# Side-chain preferences of a minibinder against squalene synthase HpnD

A tryptophan stands among the leucines of a helix near the C-terminus of squalene synthase HpnD from Acidobacteriota. That helix and an aromatic stretch near the N-terminus formed the largely hydrophobic site for an 88-residue minibinder, which faced it with helices 1 and 3. All structures and effects described here were predicted by computation, and none was checked by experiment.

Target sequence: MSLRQPSQRFTNASITNFYYSFVFLPREKREAIEAVYSFARRSDDVADSNLPAEVARQQLELCWKDLDRCYRVGALPGHDFSPELAALARAVHRFQIPREHFEELLRGIEMDLSPQRYRTFEELKLYCYRVASTIGLISIEIFGYKNLLTRKYAANLGMALQLVNILRDLQSDARRERIYLPEEDLERFEVPPRSFLEGKPRGRFIELMEFEVERARSYFALARHTLPLEDRHSMVIAEIMGAVYWRILTRIKDRNYNVFGERVRLSRLLKLWIALSVFCGRSGYQP

Starting binder sequence: SKKEEQEYKLFKLGGYIYGFNLIKDVLEEYKKIASEKDAKKLEKQLKKLEKQLNKLKKAKANAKDSDMALFSKLAFEVMDTLIKVEKQ

Modelled complex:
Amino acid sequence: MSLRQPSQRFTNASITNFYYSFVFLPREKREAIEAVYSFARRSDDVADSNLPAEVARQQLELCWKDLDRCYRVGALPGHDFSPELAALARAVHRFQIPREHFEELLRGIEMDLSPQRYRTFEELKLYCYRVASTIGLISIEIFGYKNLLTRKYAANLGMALQLVNILRDLQSDARRERIYLPEEDLERFEVPPRSFLEGKPRGRFIELMEFEVERARSYFALARHTLPLEDRHSMVIAEIMGAVYWRILTRIKDRNYNVFGERVRLSRLLKLWIALSVFCGRSGYQP
Amino acid sequence: SKKEEQEYKLFKLGGYIYGFNLIKDVLEEYKKIASEKDAKKLEKQLKKLEKQLNKLKKAKANAKDSDMALFSKLAFEVMDTLIKVEKQ
Repeated sequence: MSLRQPSQRFTNASITNFYYSFVFLPREKREAIEAVYSFARRSDDVADSNLPAEVARQQLELCWKDLDRCYRVGALPGHDFSPELAALARAVHRFQIPREHFEELLRGIEMDLSPQRYRTFEELKLYCYRVASTIGLISIEIFGYKNLLTRKYAANLGMALQLVNILRDLQSDARRERIYLPEEDLERFEVPPRSFLEGKPRGRFIELMEFEVERARSYFALARHTLPLEDRHSMVIAEIMGAVYWRILTRIKDRNYNVFGERVRLSRLLKLWIALSVFCGRSGYQP
Repeated sequence: SKKEEQEYKLFKLGGYIYGFNLIKDVLEEYKKIASEKDAKKLEKQLKKLEKQLNKLKKAKANAKDSDMALFSKLAFEVMDTLIKVEKQ
């Protein structure tokens, strides 16, 4: 359906971008991560619908109830669970995934149910944490980690990936009445947000994009810096995810920041090449 | 530790098996549009990659690092040829 295709938040867009990373997981972990991403996608689809706000909130309340059911019934869900919900229930109990990460995810999706602008980067940062860093934190519980600093890695990488999504999707988000770039940045570079809708960059758009791309790069660098050596092998799936999005960021830069019109994307073969490269021990991103 | 190194090698082997199967599926798709020369090259390259995978499957946790590196090299040779075919 067209309404689900135009908005490509981290969770929804990531299924096709991350398929090549998930294939390298043992079956149990692959099924768990797929269940998590399926739940995130269903929840995000509520916010991406053209439903009236009241109906969308009611639909999101069903997601909250599904989450409560998963945590209440334990590893043995009842026969009335859909296969997808049963898989999620098994995943959260097998890997002891903190409920709070899913709760923050749903709160982030709730932020998208009404038109909202972010005054400062700190305000945008909360949104990005909620919709992307939480997915990273959930994911590492499934991958397995020994060092608690890996949680900082996951949150930082999540931030980086979400910032790339925001930059890639300026026009399509504007068509949905969503401007994520902080007002302070838009004002600094004199870029009116309506220019994203029109696809006609105004003001110091290139300088704005250079500034925002550098911000995204800095979170990739911070993720690299916070990944402990003892967890580097178990985080290979996250590193593949990072490498795919790093290539998207690079491609935005190579197109002189032209993110209007067709979405910046990577071919299936290129994504496979990147996944293989990282899995075989190459660094996927060098900020 | 030696146990951690062996567990990592078994994890890598599992990923190599999945990666090989995915490369094979993509290769079969691209052979249909490749020149006769490139299709034959892809078949030869896949056979070399499979032989190396079978060597790793036999060695399991005792696989030599050089043999794992060779699998990676052969896999990238297949990918390079696939990229060439895609661009034509």

Each mutant was made from, and compared with, the best design up to that point, called the template.

## Binder helix 3 and the target's C-terminal helix

The F76I mutation replaced a helix 3 phenylalanine that lay against target W273, L276, S277, C280 and R282. It was predicted to be strongly deleterious. The mutant could not be placed on the target with confidence, so its contacts were unknown. A shorter, β-branched isoleucine probably could not cover the surface that the ring had spanned.

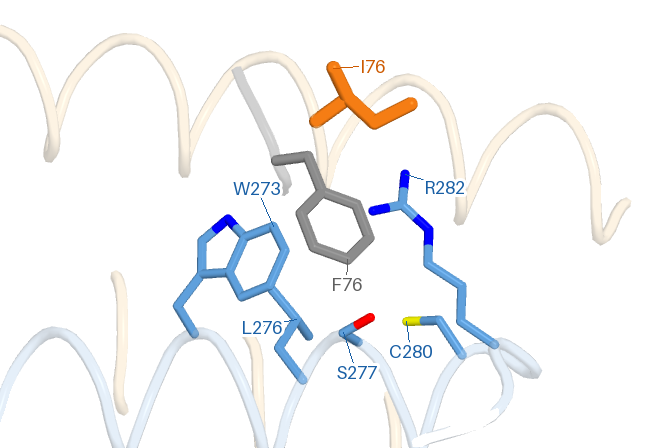
F76I laid onto the template's pose, with the old side chain gray, the new one orange, and target W273, L276, S277, C280 and R282 blue. In every panel, a dashed line is a polar contact in that particular model; some don't hold up in repeat predictions, and the text doesn't count them.

Near the end of the same helix, E86F put an aromatic ring in place of a glutamate resting on target L269. Predicted binding was sharply diminished, and again no reliable pose emerged. With no contacts to inspect, the cause remained unclear, although this position may need a polar group that can face solvent.

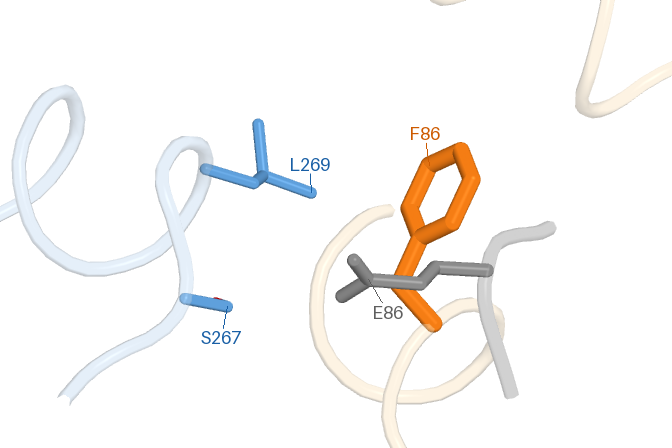
E86F beside target S267 and L269.

## The middle of binder helix 1

Binder V26 only grazed target L269 and L272, and V26F enlarged it. The mutation was predicted to boost binding greatly, and this mutant became the template. The phenylalanine packed against both leucines and reached target Y20 and R268, probably filling a gap between the two segments of the site. That apparently outweighed the loss of a hydrogen bond from binder Y8 to target H233 and of packing between binder Y18 and target V23.

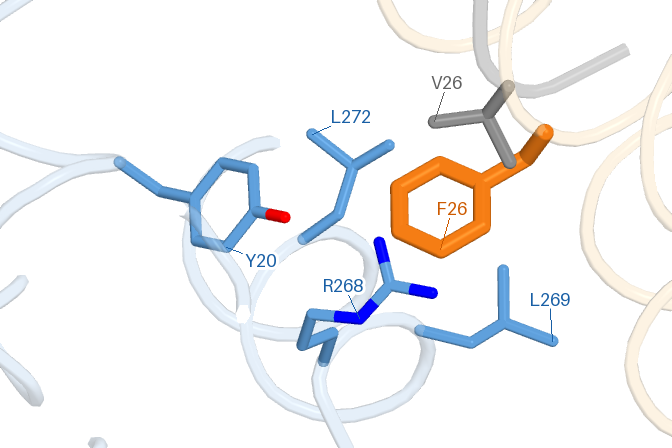
V26F among target Y20, R268, L269 and L272.

G15M added a long side chain where the binder's glycine lay in faint contact with target F24 and F279. It was predicted to be highly deleterious. The methionine packed on both rings, binder F11 and Y18 gained contact with target F24, and binder D80 formed a hydrogen bond to target W273. However, binder I23 lost target L276, and binder F26 lost target Y20. The added bulk may have shifted the helix out of a better fit.

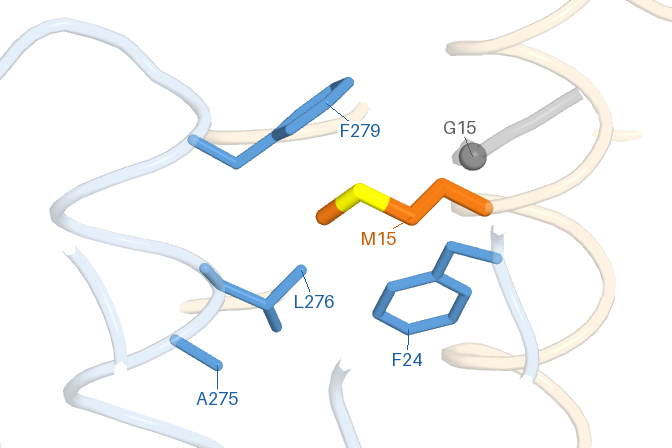
G15M with target F24, A275, L276 and F279.

Y18A cut back a binder tyrosine that, in this template, only brushed target V23 and R30. The change was predicted to be beneficial and was carried forward with V26F as the new template. Despite its size, the alanine packed against target V23. A methyl group probably fitted there more easily than a loosely engaged ring, and alanine's preference for helices may also have helped.

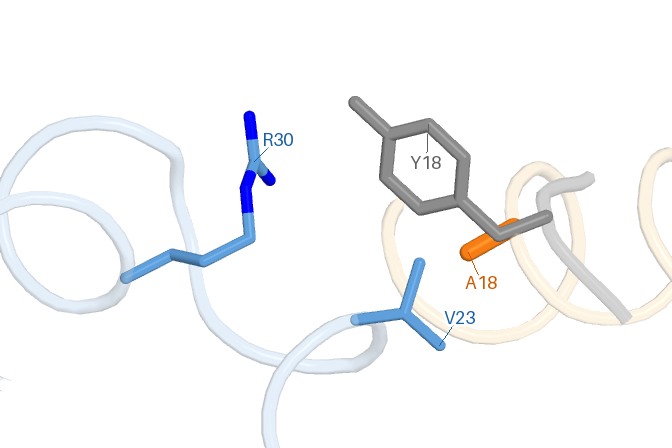
Y18A next to target V23 and R30.

## Around target L269, Y20 and F24

On binder helix 3, L82I moved the branch point of a leucine that touched target L269. The predicted effect was neutral, and the template was kept. Isoleucine held the same contact, while neighbouring binder I83 lost its packing on target W273. Either isomer seemed able to supply the nonpolar surface used here.

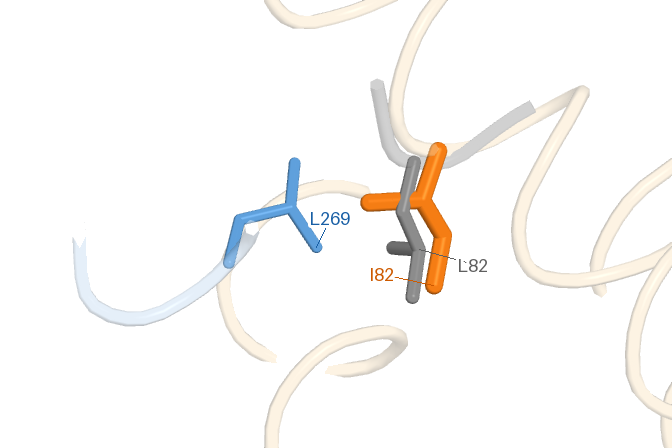
L82I alongside target L269.

Binder Y30 met the same target leucine from helix 1, and Y30E exchanged it for an acidic residue. This mutation was predicted to diminish binding. The glutamate found no lasting contact with the target, probably because a shorter, charged side chain was better solvated in water than against a leucine.

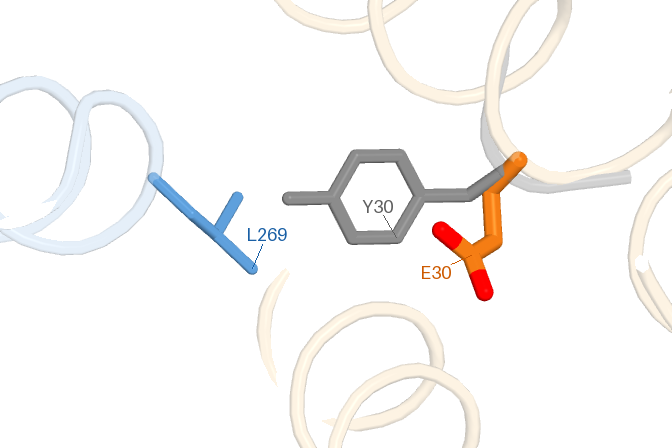
Y30E near target L269.

L22M introduced a flexible, unbranched chain at a binder position in contact with target Y20, V23 and L272. It was predicted to be neutral and was not adopted. Methionine retained target Y20 and L272 but no longer packed on V23, suggesting that a similar hydrophobic residue could serve without reproducing every contact.

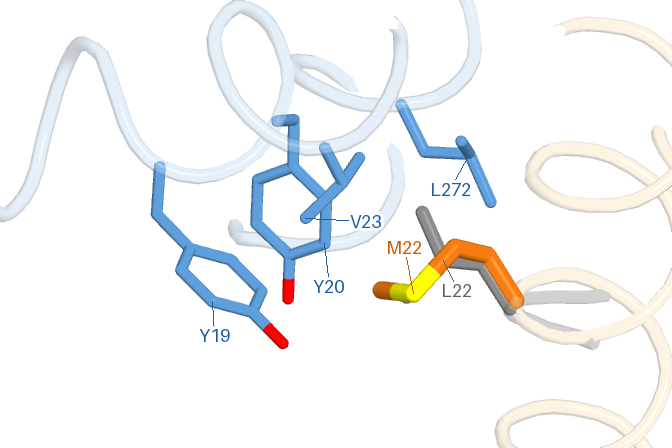
L22M with target Y19, Y20, V23 and L272.

G15S placed a small polar residue at the binder glycine that skimmed target F24 and F279. The mutation was predicted to diminish binding severely. Serine packed against both rings, and binder A18 gained contact with F24. Meanwhile, binder K12 and Y16 both lost their packing on target F279, and K12 lost its hydrogen bond to that residue's backbone. Since serine and methionine both fared badly despite their different chemistry, the likely explanation was that the helix passed too close to the target to accommodate either side chain.

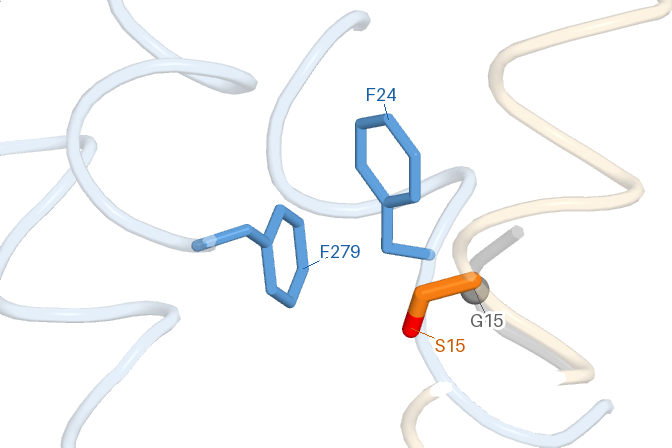
G15S beside target F24 and F279.

Binder I83 sat against target L269 and W273, and I83F made it aromatic. Predicted binding was essentially unchanged, so isoleucine stayed in the template. The ring kept both contacts and extended to target L270. There seemed to be room for a larger residue here, but little to gain from the extra surface.

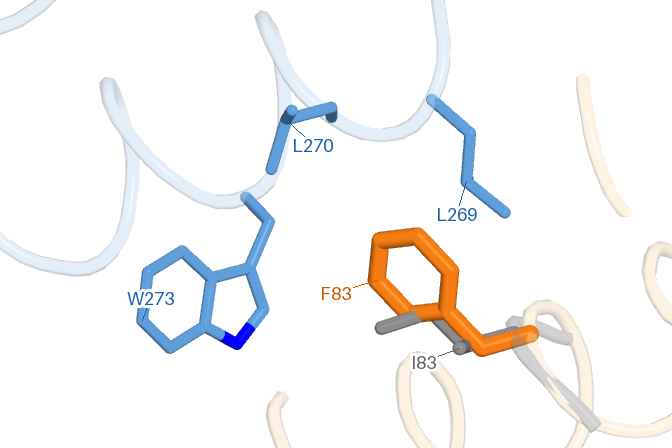
I83F with target L269, L270 and W273.

F26W enlarged the binder ring lodged among target Y20, R268, L269 and L272. It was predicted to be deleterious. Tryptophan reached the same residues, but binder I23 lost contact with target L276. Taken with the original valine, this suggested a space of limited size, which valine underfilled and the indole crowded enough to disturb nearby packing.

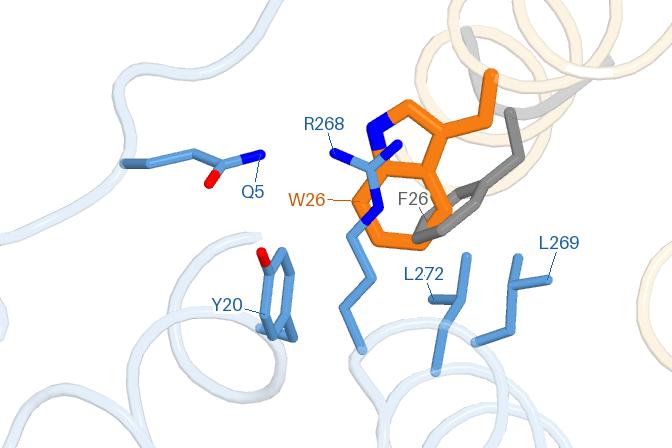
F26W among target Q5, Y20, R268, L269 and L272.

L22V shortened the binder leucine that lay against target Y20, V23 and L272. The mutation was predicted to be neutral, leaving the template as it was. Valine kept target Y20 and L272 and gave up V23, and binder I83 lost contact with target W273. The similar results for leucine, methionine and valine implied that this position was forgiving of shape among medium-sized hydrophobic residues.

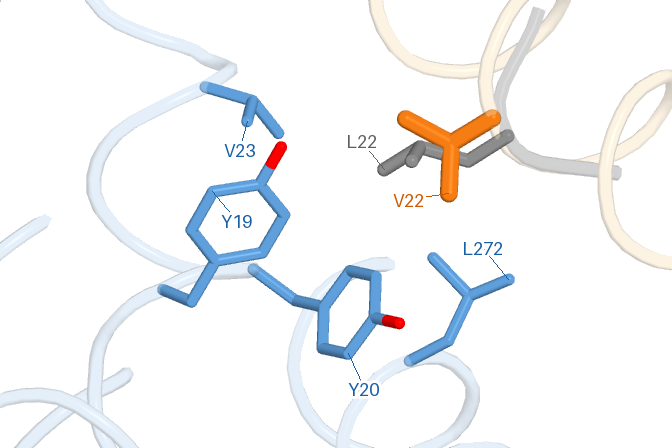
L22V with target Y19, Y20, V23 and L272.

## The charged rim

Near the binder's N-terminus, E4 formed a salt bridge with K146 in a target loop, and E4D shortened it by a methylene group. No appreciable change in binding was predicted. Aspartate preserved the salt bridge, presumably because the flexible lysine could adjust to the shorter reach.

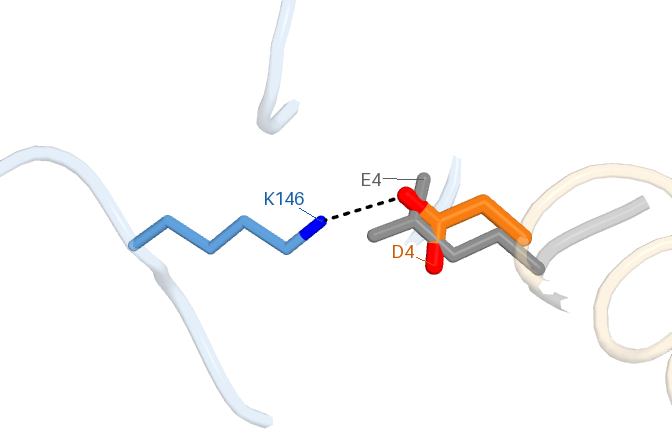
E4D next to target K146.

E29R reversed the charge of a binder glutamate paired with target R268. This too was predicted to be neutral. The salt bridge disappeared and left like charges close together. Their repulsion may have been screened by water, which would also have made the original pairing worth little.

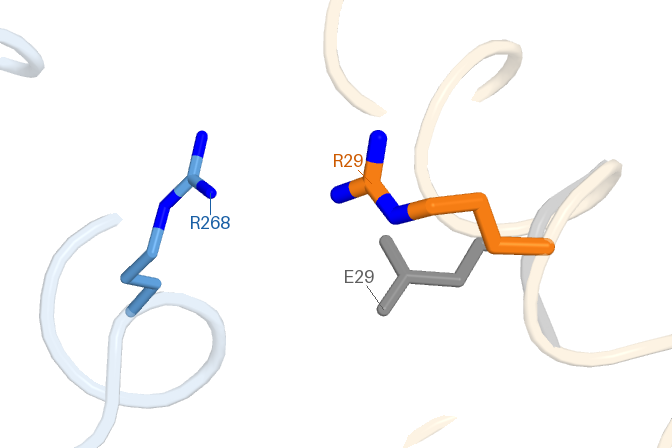
E29R beside target R268.

E4N put an uncharged amide in place of the binder acid that bridged to target K146. Predicted binding stayed about level, although asparagine made only glancing contact with the lysine. Keeping the salt bridge with aspartate and losing it with asparagine gave similar outcomes, so it probably contributed little. None of these rim mutations was carried forward.

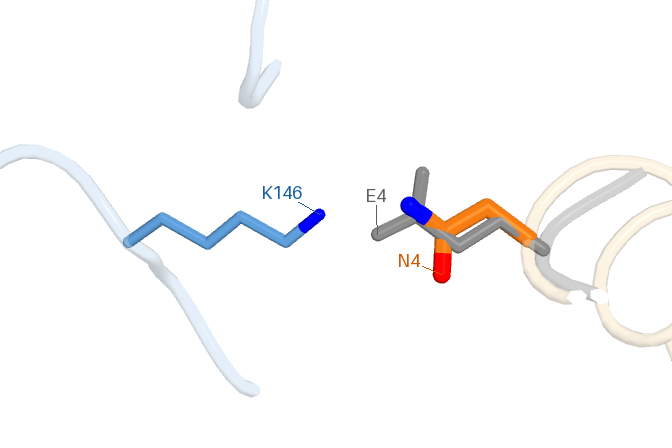
E4N near target K146.

## The patch from target W273 to R282

F76P substituted proline for the binder ring that covered target W273, L276, S277, C280 and R282. It was predicted to be severely deleterious. Of those contacts, proline retained only W273. Binder Y16 and F71 came into contact with target C280 as binder S72 left it, while binder M79 lost target L276 and binder I83 lost target L269. Loss of the broad ring could account for both this result and F76I, and proline may additionally have distorted helix 3.

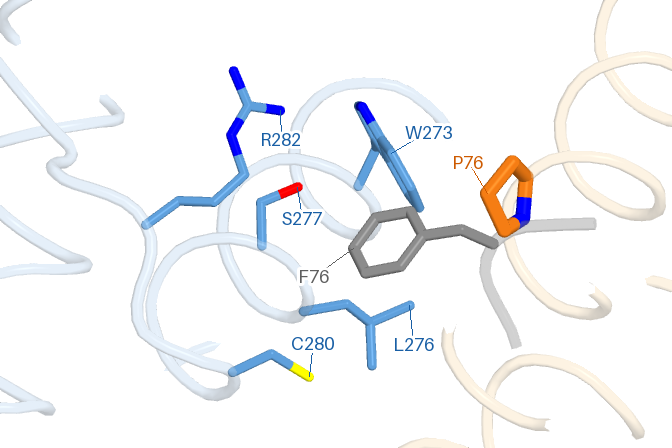
F76P with target W273, L276, S277, C280 and R282.

## The interface as a whole

The best design was V26F+Y18A. It had a confidently modelled interface and was predicted to bind far better than the starting design.

Final binder sequence: SKKEEQEYKLFKLGGYIAGFNLIKDFLEEYKKIASEKDAKKLEKQLKKLEKQLNKLKKAKANAKDSDMALFSKLAFEVMDTLIKVEKQ

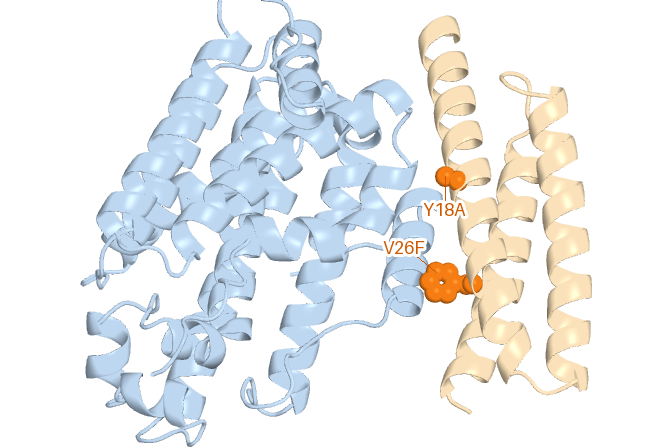
The whole final complex, with the target pale blue, the binder pale orange and the side chains of V26F+Y18A as orange spheres.

The predictions favored a binder with phenylalanine at both 26 and 76. Binder F26 linked target Y20 to R268, L269 and L272, and did better than either valine or tryptophan. Binder F76 covered the patch beside target W273, where isoleucine and proline were very poor substitutes. Binder Y30 supported this core against target L269 better than glutamate did. Binder F11 and M79 also packed broadly, but neither was mutated, so their importance was untested.

Small residues were favored where helix 1 passed target V23, F24 and F279: glycine at binder position 15, and alanine over tyrosine at 18. Binder positions 22, 82 and 83 accepted the hydrophobic alternatives tried, and the salt bridges from 4 and 29 each appeared dispensable. Besides losing or enlarging the central rings in the ways tried, the changes to avoid were added bulk at binder position 15, an acid at 30 and phenylalanine in place of E86. Overall, the predictions favored side chains sized to the available space, since new contacts did not by themselves improve a design.